An arginine on a helix, with a valine one turn away and glutamates close by, marks a highly charged patch on the target, the glutathione S-transferase TCHQD from Arabidopsis thaliana. The binder is a nanobody of 123 residues.

Target sequence: MQLYHHPYSIDSQRVRLALEEKGIDYTSYHVNPITGKHMDPSFFRMNPNAKLPVFRNGSHIILDTIEIIEYLERIAEVSSGIEDATFNREVVEWMRKIREWESKLFTLAHIPDNRRLYVSKFLRMVVIARMAESPDLASAYHRKLREAYDTEDKLKDPGALRRSKDHLLRLLDEVETKLEGTTYLAGNEFSMADVMLIPVLARLSLLDLEEEYISSRKNLAEYWALVRRRPSYKKVIGRYFNGWRKYATLVKTWMFVRVRSLLRKY

Starting nanobody: QVQLQESGGGLVQPGGSLRLSCAASGFTFSSYAMSWVRQAPGEGREWVSSISGSGGSTYYADSVKGRFTIARDNVKNTLYLLMDSLKSDDTAVYYCARDYRYSGSYDEYFDYWGQGTQVTVSS

The predicted pose of the binder on its target:
Amino acid sequence: MQLYHHPYSIDSQRVRLALEEKGIDYTSYHVNPITGKHMDPSFFRMNPNAKLPVFRNGSHIILDTIEIIEYLERIAEVSSGIEDATFNREVVEWMRKIREWESKLFTLAHIPDNRRLYVSKFLRMVVIARMAESPDLASAYHRKLREAYDTEDKLKDPGALRRSKDHLLRLLDEVETKLEGTTYLAGNEFSMADVMLIPVLARLSLLDLEEEYISSRKNLAEYWALVRRRPSYKKVIGRYFNGWRKYATLVKTWMFVRVRSLLRKY
Amino acid sequence: QVQLQESGGGLVQPGGSLRLSCAASGFTFSSYAMSWVRQAPGEGREWVSSISGSGGSTYYADSVKGRFTIARDNVKNTLYLLMDSLKSDDTAVYYCARDYRYSGSYDEYFDYWGQGTQVTVSS
């Protein structure tokens, strides 16, 4: 089993948490989306949406996060010989609800404009270069270019940013209320609903927003402290949020983007 | 309220083609797998085809494989079944069904159904 991902991608973290909690062995391949490597023609043919993560088991390729998690649930049930109820209707409903929040727009709105625009321009030039190199993929690359412009337009719309924030606040209020009566999101046992939520909280921590969104909610704050003690969290997220790995990743990414932009080699 | 409304059924000659549509409302369409299920007169329901929420995965019963194509338009919230090379044993009421799961694999977990549309294949 192979996973193409980036350690700071929310959906990558979701799939990796599921793999670790289920004890499923996999081969990890890092693909940094800021460098545009997810747009390379060989990777793009396998993944025309150019989204992370990409899960592979032999010839079977799965691109959707919830679809991957449902696949992993099925494998775990077969391996154990027990039909476990950890993936029930409430879990699925929480997973959908959490996914509906648009984390990309929220994240980009918290990055300085000059840095965001520099990376956005670089990635558009990468897409244009790939369209010229691979005419058979041109329509799919053109779709990605249009998506990049649509995202830039949303970032100029204060209403869109406000709606994303309000959506998150409502989601966290629902979570706060649920955690009043349960240890974990879908009950007193850890489930795939928690796997969907934890990377959202980690993103808020990464953006220095814990006090505003997490600490202000007593039950959510206790939950956040609890889930960070899990071995899966430490391996998937905690390991990459310590200073040296985060710093090394930032330096390496910025050097790559700046060198490629200066050389005009996309 | 979840609503599924099928259309496009009718009478067709053997070897002919039809396109069924299912208009979906009252839920986030792209978050659910969708399926076509048919019921011939006097028979049980038979699963025909499924498609994942994204449209990335499609599945077909052996009886229709190579003749039928399932598709979805997540912008228009519409599910399709393109039926080619129709045979008399394809005559049935065709139902649109929502899977409560996302992936829409060979396991059927349908929680909502449409009213059905009649397809009749006869000379």
């Amino acid at each position: 089993m192979q996973l193409y991902h980036h350690p700071y991608s929310i959906d990558s973290q979701r799939v990796r948490l599921a793999l670790e909690e289920k004890g499923i062995d996999y081969t990890s391949y890092h693909v940094n989306p800021i460098t545009g490597k997810h747009m390379d023609p060989s990777f793009f043919r396998m993944n025309p949406n150019a989204k992370l993560p990409v899960f592979r088991n032999g010839s079977h390729i799965i691109l959707d996060t919830i679809e991957i998690i449902e696949y992993l649930e099925r494998i775990a049930e077969v391996s154990s010989g027990i039909e476990d109820a950890t993936f029930n209707r409430e879990v699925v409903e929480w997973m959908r609800k959490i996914r509906e929040w648009e984390s990309k727009l929220f994240t980009l709105a918290h990055i300085p404009d000059n840095r965001r625009l520099y990376v956005s321009k670089f990635l558009r030039m990468v897409v244009i270069a790939r369209m010229a190199e691979s005419p058979d993929l041109a329509s799919a690359y053109h779709r990605k270019l249009r998506e990049a412009y649509d995202t830039e337009d949303k970032l100029k719309d204060p209403g869109a940013l406000r709606r994303s924030k309000d959506h998150l606040l409502r989601l966290l209020d629902e979570v706060e209320t649920k955690l009043e009566g349960t240890t974990y999101l879908a009950g007193n046992e850890f489930s795939m609903a928690d796997v969907m939520l934890i990377p959202v909280l980690a993103r808020l921590s990464l953006l220095d927003l814990e006090e505003e969104y997490i600490s202000s909610r007593k039950n959510l704050a206790e939950y956040w402290a609890l889930v960070r003690r899990r071995p899966s969290y430490k391996k998937v997220i905690g390991r990459y949020f310590n200073g040296w790995r985060k710093y090394a990743t930032l330096v390496k990414t910025w050097m790559f983007v700046r060198v490629r932009s200066l050389l005009r080699k996309y | 309220q979840v609503q599924l409304q099928e259309s496009g059924g009718g009478l067709v000659q053997p070897g002919g083609s039809l396109r069924l549509s299912c208009a979906a409302s009252g839920f986030t369409f792209s978050s659910y797998a969708m399926s076509w299920v048919r019921q011939a007169p006097g028979e049980g329901r038979e699963w025909v085809s499924s498609i994942s929420g994204s449209g990335g995965s499609t599945y077909y019963a052996d009886s229709v494989k190579g003749r039928f194509t399932i598709a979805r338009d997540n912008v228009k919230n519409t599910l399709y079944l393109l039926m080619d090379s129709l045979k008399s044993d394809d005559t049935a009421v065709y139902y649109c069904a929502r899977d409560y799961r996302y992936s829409g694999s060979y396991d059927e977990y349908f929680d909502y159904w449409g009213q059905g549309t009649q397809v009749t294949v006869s000379s």

All structures and binding effects here are model predictions, and experiments might show something different. Numbering runs sequentially along each chain and follows no antibody scheme. Each variant is built on the template, the best design so far.

Variant 1 changes S to R at position 54, in the binder's CDR2. The starting design has no reliable pose, so S54 has no contacts to assign. Predicted binding stays equally poor. The arginine does not settle the pose and is dropped.

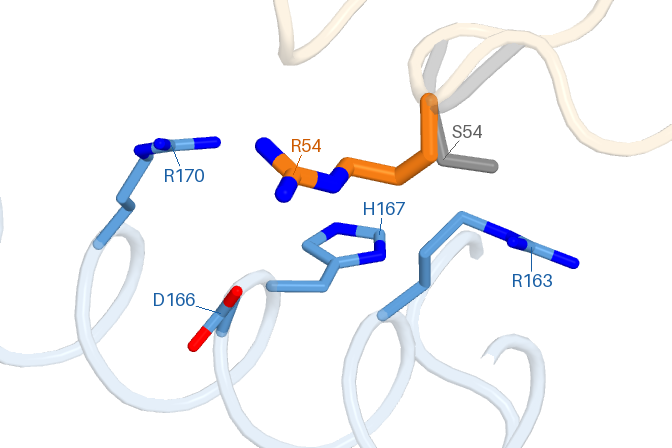
S to R at position 54 near target R163, D166, H167 and R170, with the old side chain gray, the new one orange and the target residues blue. Throughout, dashed lines are the polar contacts of just the one model drawn; the discussion ignores those that don't recur across predictions.

Variant 2 changes G to S at position 53, another CDR2 residue without a defined partner. The model predicts no improvement in binding. Placement remains uncertain, and the template stands.

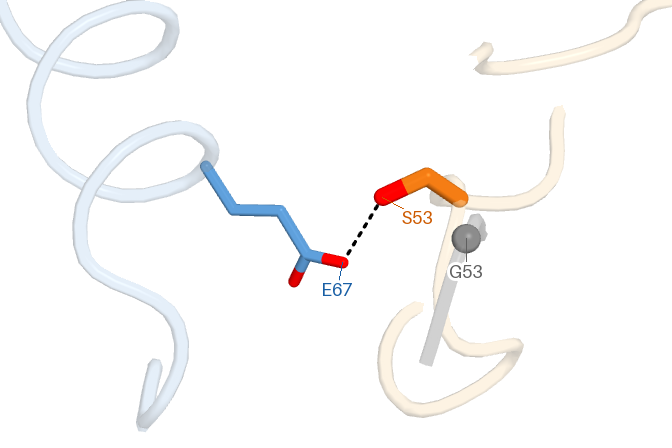
G to S at position 53, with target E67.

Variant 3 changes S to R at position 31 in CDR1, where the old contacts are likewise undefined. Binding is predicted to be as poor as before. No dependable pose emerges, so S31 stays.

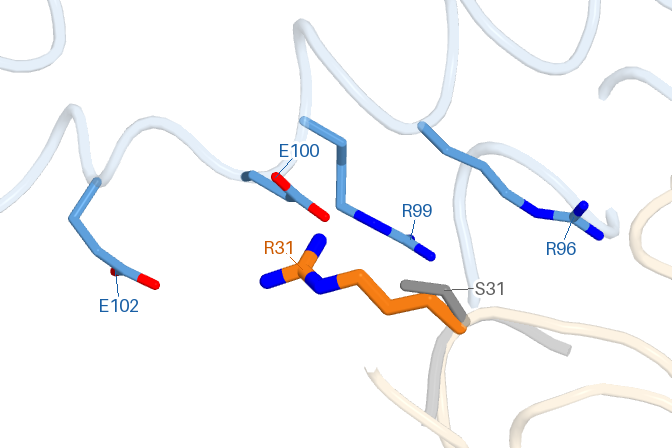
S to R at position 31, with target R96, R99, E100 and E102.

Variant 4 changes Y to W at position 100 in CDR3, replacing a tyrosine with no assignable contacts. This edit is predicted to strengthen binding. The nanobody now takes a defined pose, with W100 lying against target N88, R89 and V92 and its backbone hydrogen bonding to target R96. The larger indole probably covers the valine and the aliphatic stretch of R89 better than a phenol ring can. This variant becomes the template.

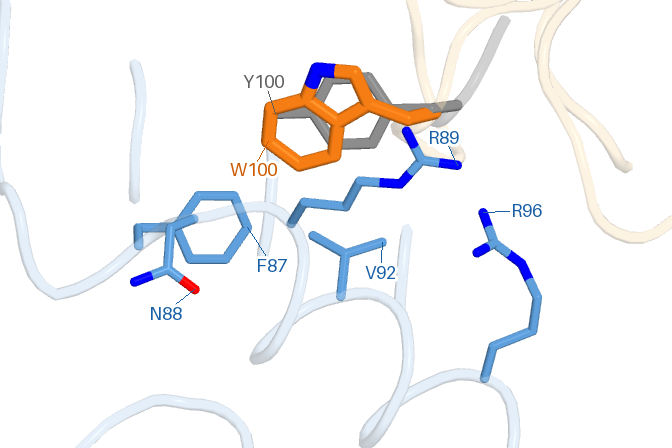
Y to W at position 100, with target F87, N88, R89, V92 and R96.

Variant 5 combines S to Y at position 57 in CDR2 with W to Y at position 100. S57 hydrogen bonds to target E67, while W100 touches target N88, R89, V92 and R96. Together the edits are predicted to weaken binding greatly. The pose becomes unreliable again. Losing the indole is a likely cause, although Y57 may contribute, and neither edit is kept.

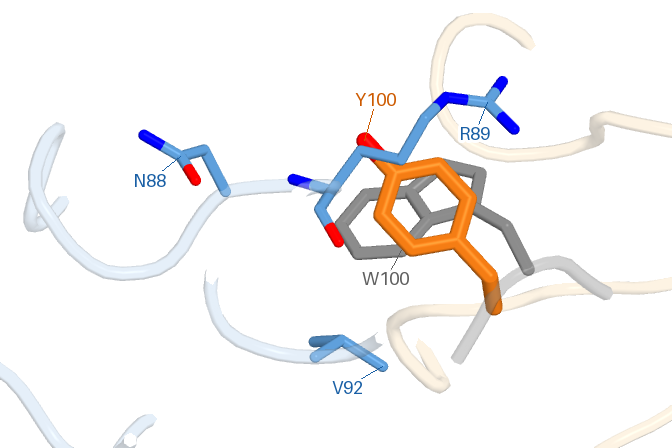
W to Y at position 100, with target N88, R89 and V92.

Variant 6 changes S to N at position 35 in CDR1 and S to Y at position 105 in CDR3. Neither serine touches the target consistently. The pair is predicted to weaken binding. N35 makes no lasting contact, while Y105 rests on target Y71 and R74 and forms a backbone hydrogen bond to R74. Other contacts appear with target F87, E67 and E70, but binder S52 leaves E67. These contacts do not explain the decline, and the template is unchanged.

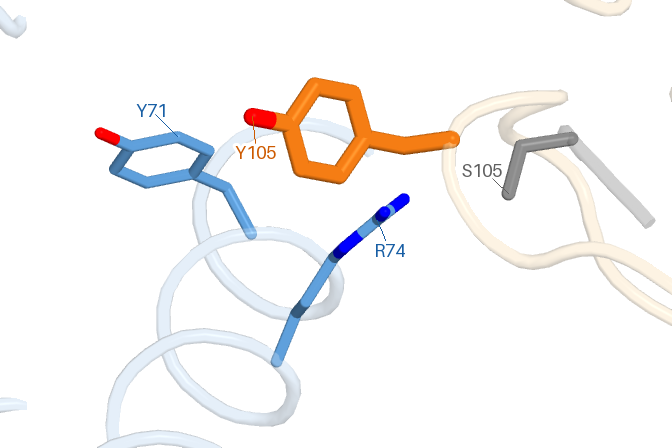
S to Y at position 105, with target Y71 and R74.

Variant 7 pairs W to Y at position 100 with D to R at position 107 in CDR3. W100 covers the patch around target V92, and D107 has no regular partner. Weaker binding is predicted. No trustworthy pose remains, which again suggests a need for the indole, though the arginine's share cannot be separated. Both edits are discarded.

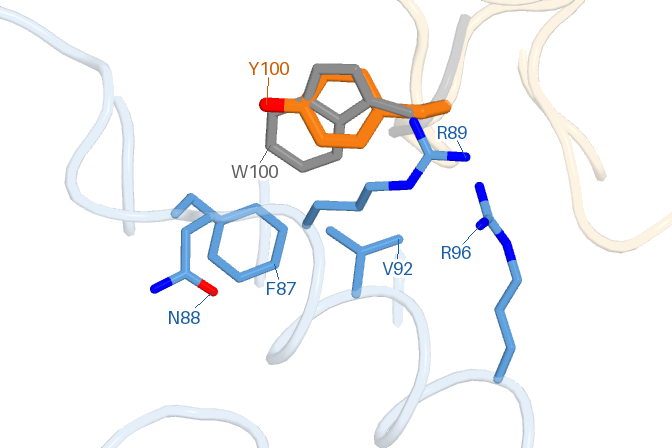
W to Y at position 100, with target F87, N88, R89, V92 and R96.

Variant 8 makes W to Y at position 100 and S to T at position 103 in CDR3. W100 holds the same patch, while S103 sits against target E70 and hydrogen bonds to it through both backbone and side chain. Binding is predicted to weaken sharply. The pose is uncertain, as in every design so far with Y100. The added methyl of T103 might also crowd E70, but it is not tested alone. The template stands.

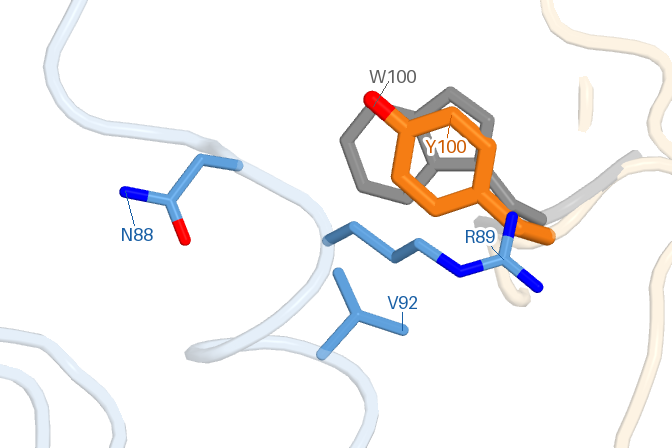
W to Y at position 100, beside target N88, R89 and V92.

Variant 9 changes S to N at position 35, S to Y at position 105 and Y to W at position 106 in CDR3. None of the old residues has a stable target contact. The combination is predicted to strengthen binding greatly. Y105 lies against target E67, E70, Y71 and R74, hydrogen bonding to the backbone of E67 and, through its own backbone, to R74. W106 meets target E70 and R74 and hydrogen bonds to E77. N35 still has no partner, and binder S52 and S54 lose contacts with E67.

Only W106 separates this design from variant 6, so the tryptophan makes the difference in this background. Its broad ring and NH donor plausibly suit the long, charged side chains of this helix. All three edits enter the template.

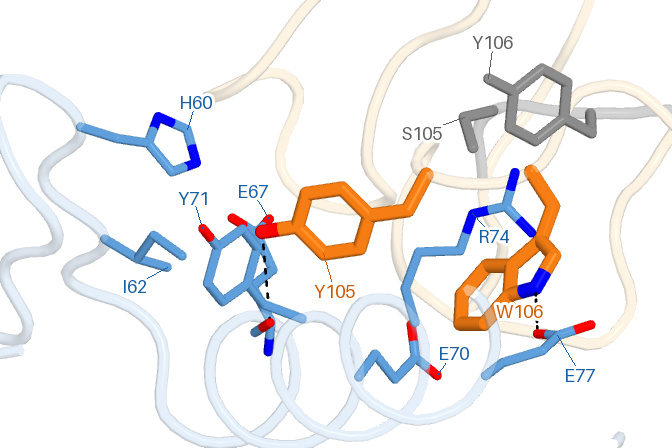
S to Y at position 105 and Y to W at position 106, with target E67, E70, Y71, R74 and E77.

Variant 10 changes S to T at position 57 and G to N at position 104 in CDR3. S57 hydrogen bonds to target E67, and G104 has no persistent contact. The edits are predicted to weaken binding. T57 loses that bond and only grazes target H60, while N104 finds no partner. Binder Y32 gains a bond to target R96 and the CDR2 backbone gains bonds to E67, but binder R101 leaves target F87. The cost may lie in the lost serine bond or the lost flexibility of glycine. Neither edit is retained.

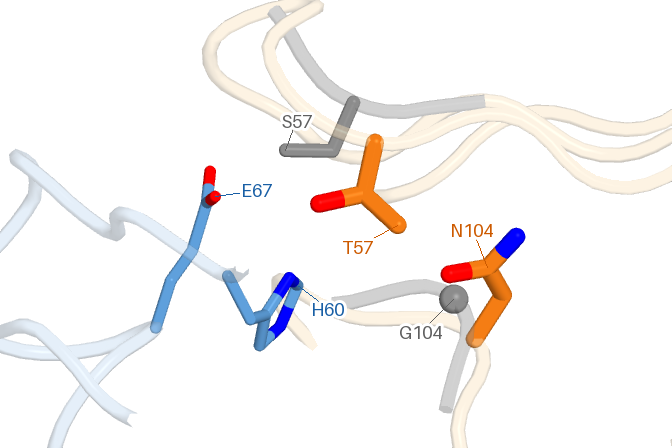
S to T at position 57 and G to N at position 104, with target H60 and E67.

Variant 11 changes D to K at position 107, where the aspartate makes no steady contact. The charge reversal is predicted to weaken binding. K107 forms salt bridges with target E77 and E83, and other contacts arise with R74, E83 and R89. However, binder S31, R101 and S103 lose their packing against target R96, F87 and E70, respectively. The new charge pairs may pull the loops out of a better arrangement, and D107 stays.

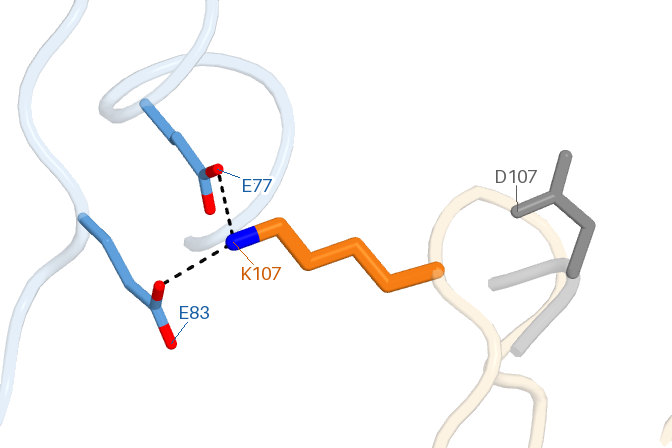
D to K at position 107, with target E77 and E83.

Variant 12 applies G to S at position 53 to the current template, in which the glycine has no regular partner. Predicted binding is essentially unchanged. S53 and its neighbor S54 hydrogen bond to target E67 through backbone and side chain, and binder Y102 reaches target V92. Meanwhile R101 leaves target F87, and Y105 loses its E70 packing and its backbone bond to R74. Gains and losses appear to cancel, and the edit is not kept.

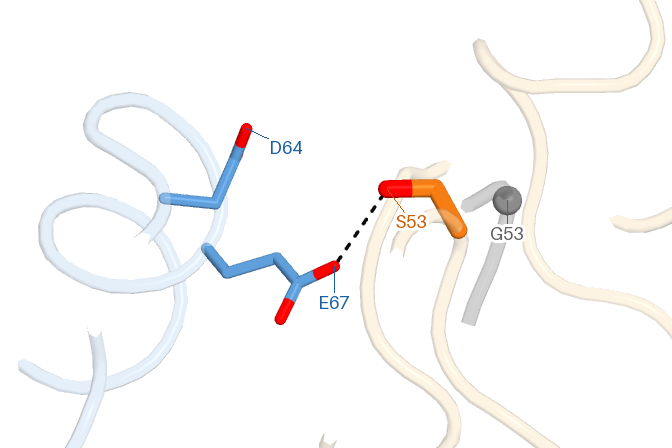
G to S at position 53, with target D64 and E67.

Variant 13 combines G to S at position 53, G to S at position 104 and D to K at position 107. None of the old residues engages the target steadily. The model predicts about the same binding. S53 and S54 again bond to target E67, while S104 and K107 have no lasting partners and CDR3 loses contacts with target F87, E70 and R74. This looks like another even trade, and the template holds.

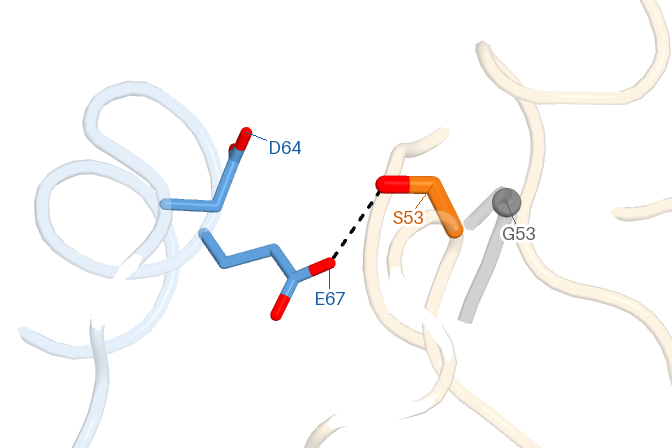
G to S at position 53, beside target D64 and E67.

Variant 14 changes S to D at position 30 in CDR1 and Y to E at position 109 in CDR3, both without consistent target contacts. The predicted effect on binding is negligible. Neither new carboxylate finds a stable partner, which probably explains the result. Both edits are dropped.

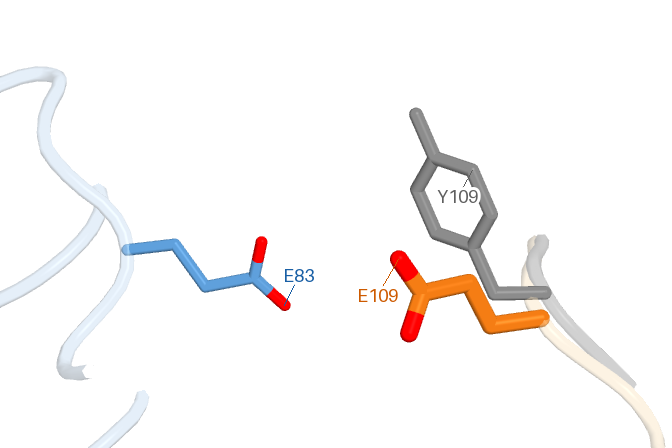
Y to E at position 109, with target E83.

Variant 15 joins G to S at position 53 with Y to D at position 109. Neither old residue holds a steady contact. This pair is predicted to strengthen binding slightly. S53 and S54 hydrogen bond to target E67, and D109 forms a salt bridge with target R89. Binder R101 shifts from target F87 to E70, while Y105 loses its packing against E70 and Y71. Because S53 alone is neutral in variant 12, the salt bridge is the likely source of the small gain. Both edits are kept.

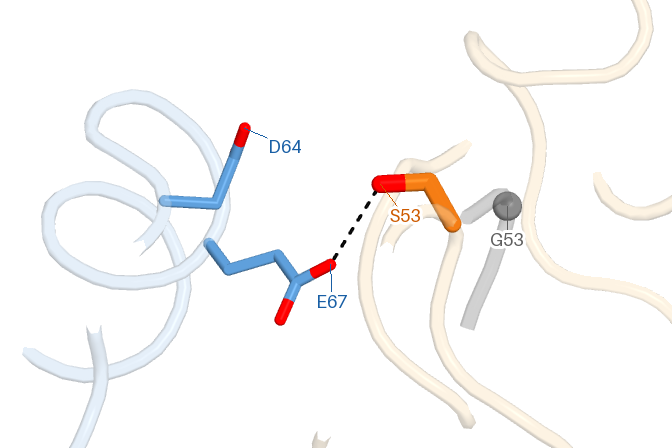
G to S at position 53, shown with target D64 and E67.

Variant 15 is the best design overall. It carries N35, S53, W100, Y105, W106 and D109, has a confidently modelled interface, and is predicted to bind far more strongly than the start.

Final nanobody: QVQLQESGGGLVQPGGSLRLSCAASGFTFSSYAMNWVRQAPGEGREWVSSISSSGGSTYYADSVKGRFTIARDNVKNTLYLLMDSLKSDDTAVYYCARDWRYSGYWDEDFDYWGQGTQVTVSS

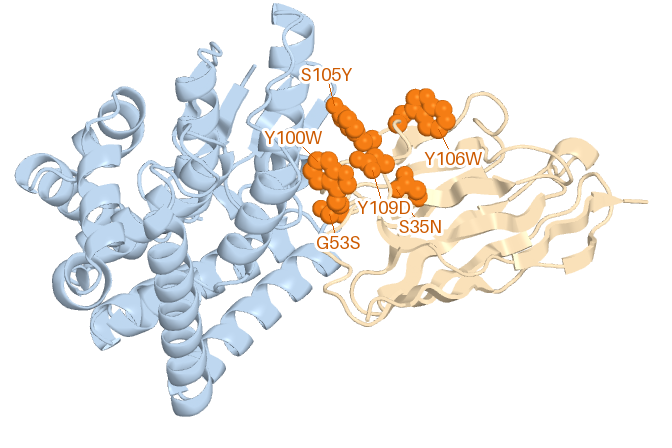
The whole final complex, with the target pale blue, the binder pale orange and the side chains that differ from the start as orange spheres.

Against this target, the predictions favor large aromatic side chains in CDR3, supported by small polar ones. Tryptophan at binder position 100 anchors the pose on target N88, R89 and V92. Binder Y102 covers target I66, V92 and R96, and binder S31 and Y32 also lean on R96. Tyrosine at 105 rests on target R74 and is favored in company with tryptophan at 106, although W106 is not among the steady contacts of the final model. The target's glutamates suit small hydrogen bond donors, with serines at 52 to 54 for E67 and serine at 103 for E70. Aspartate at 109 appears to add a little through target R89, while N35 has no demonstrated role.

The predictions argue against tyrosine at 100, lysine at 107 on its own, and the pairing of T57 with N104. They also caution against judging an edit by its new bonds alone, since these often come at the expense of packing elsewhere.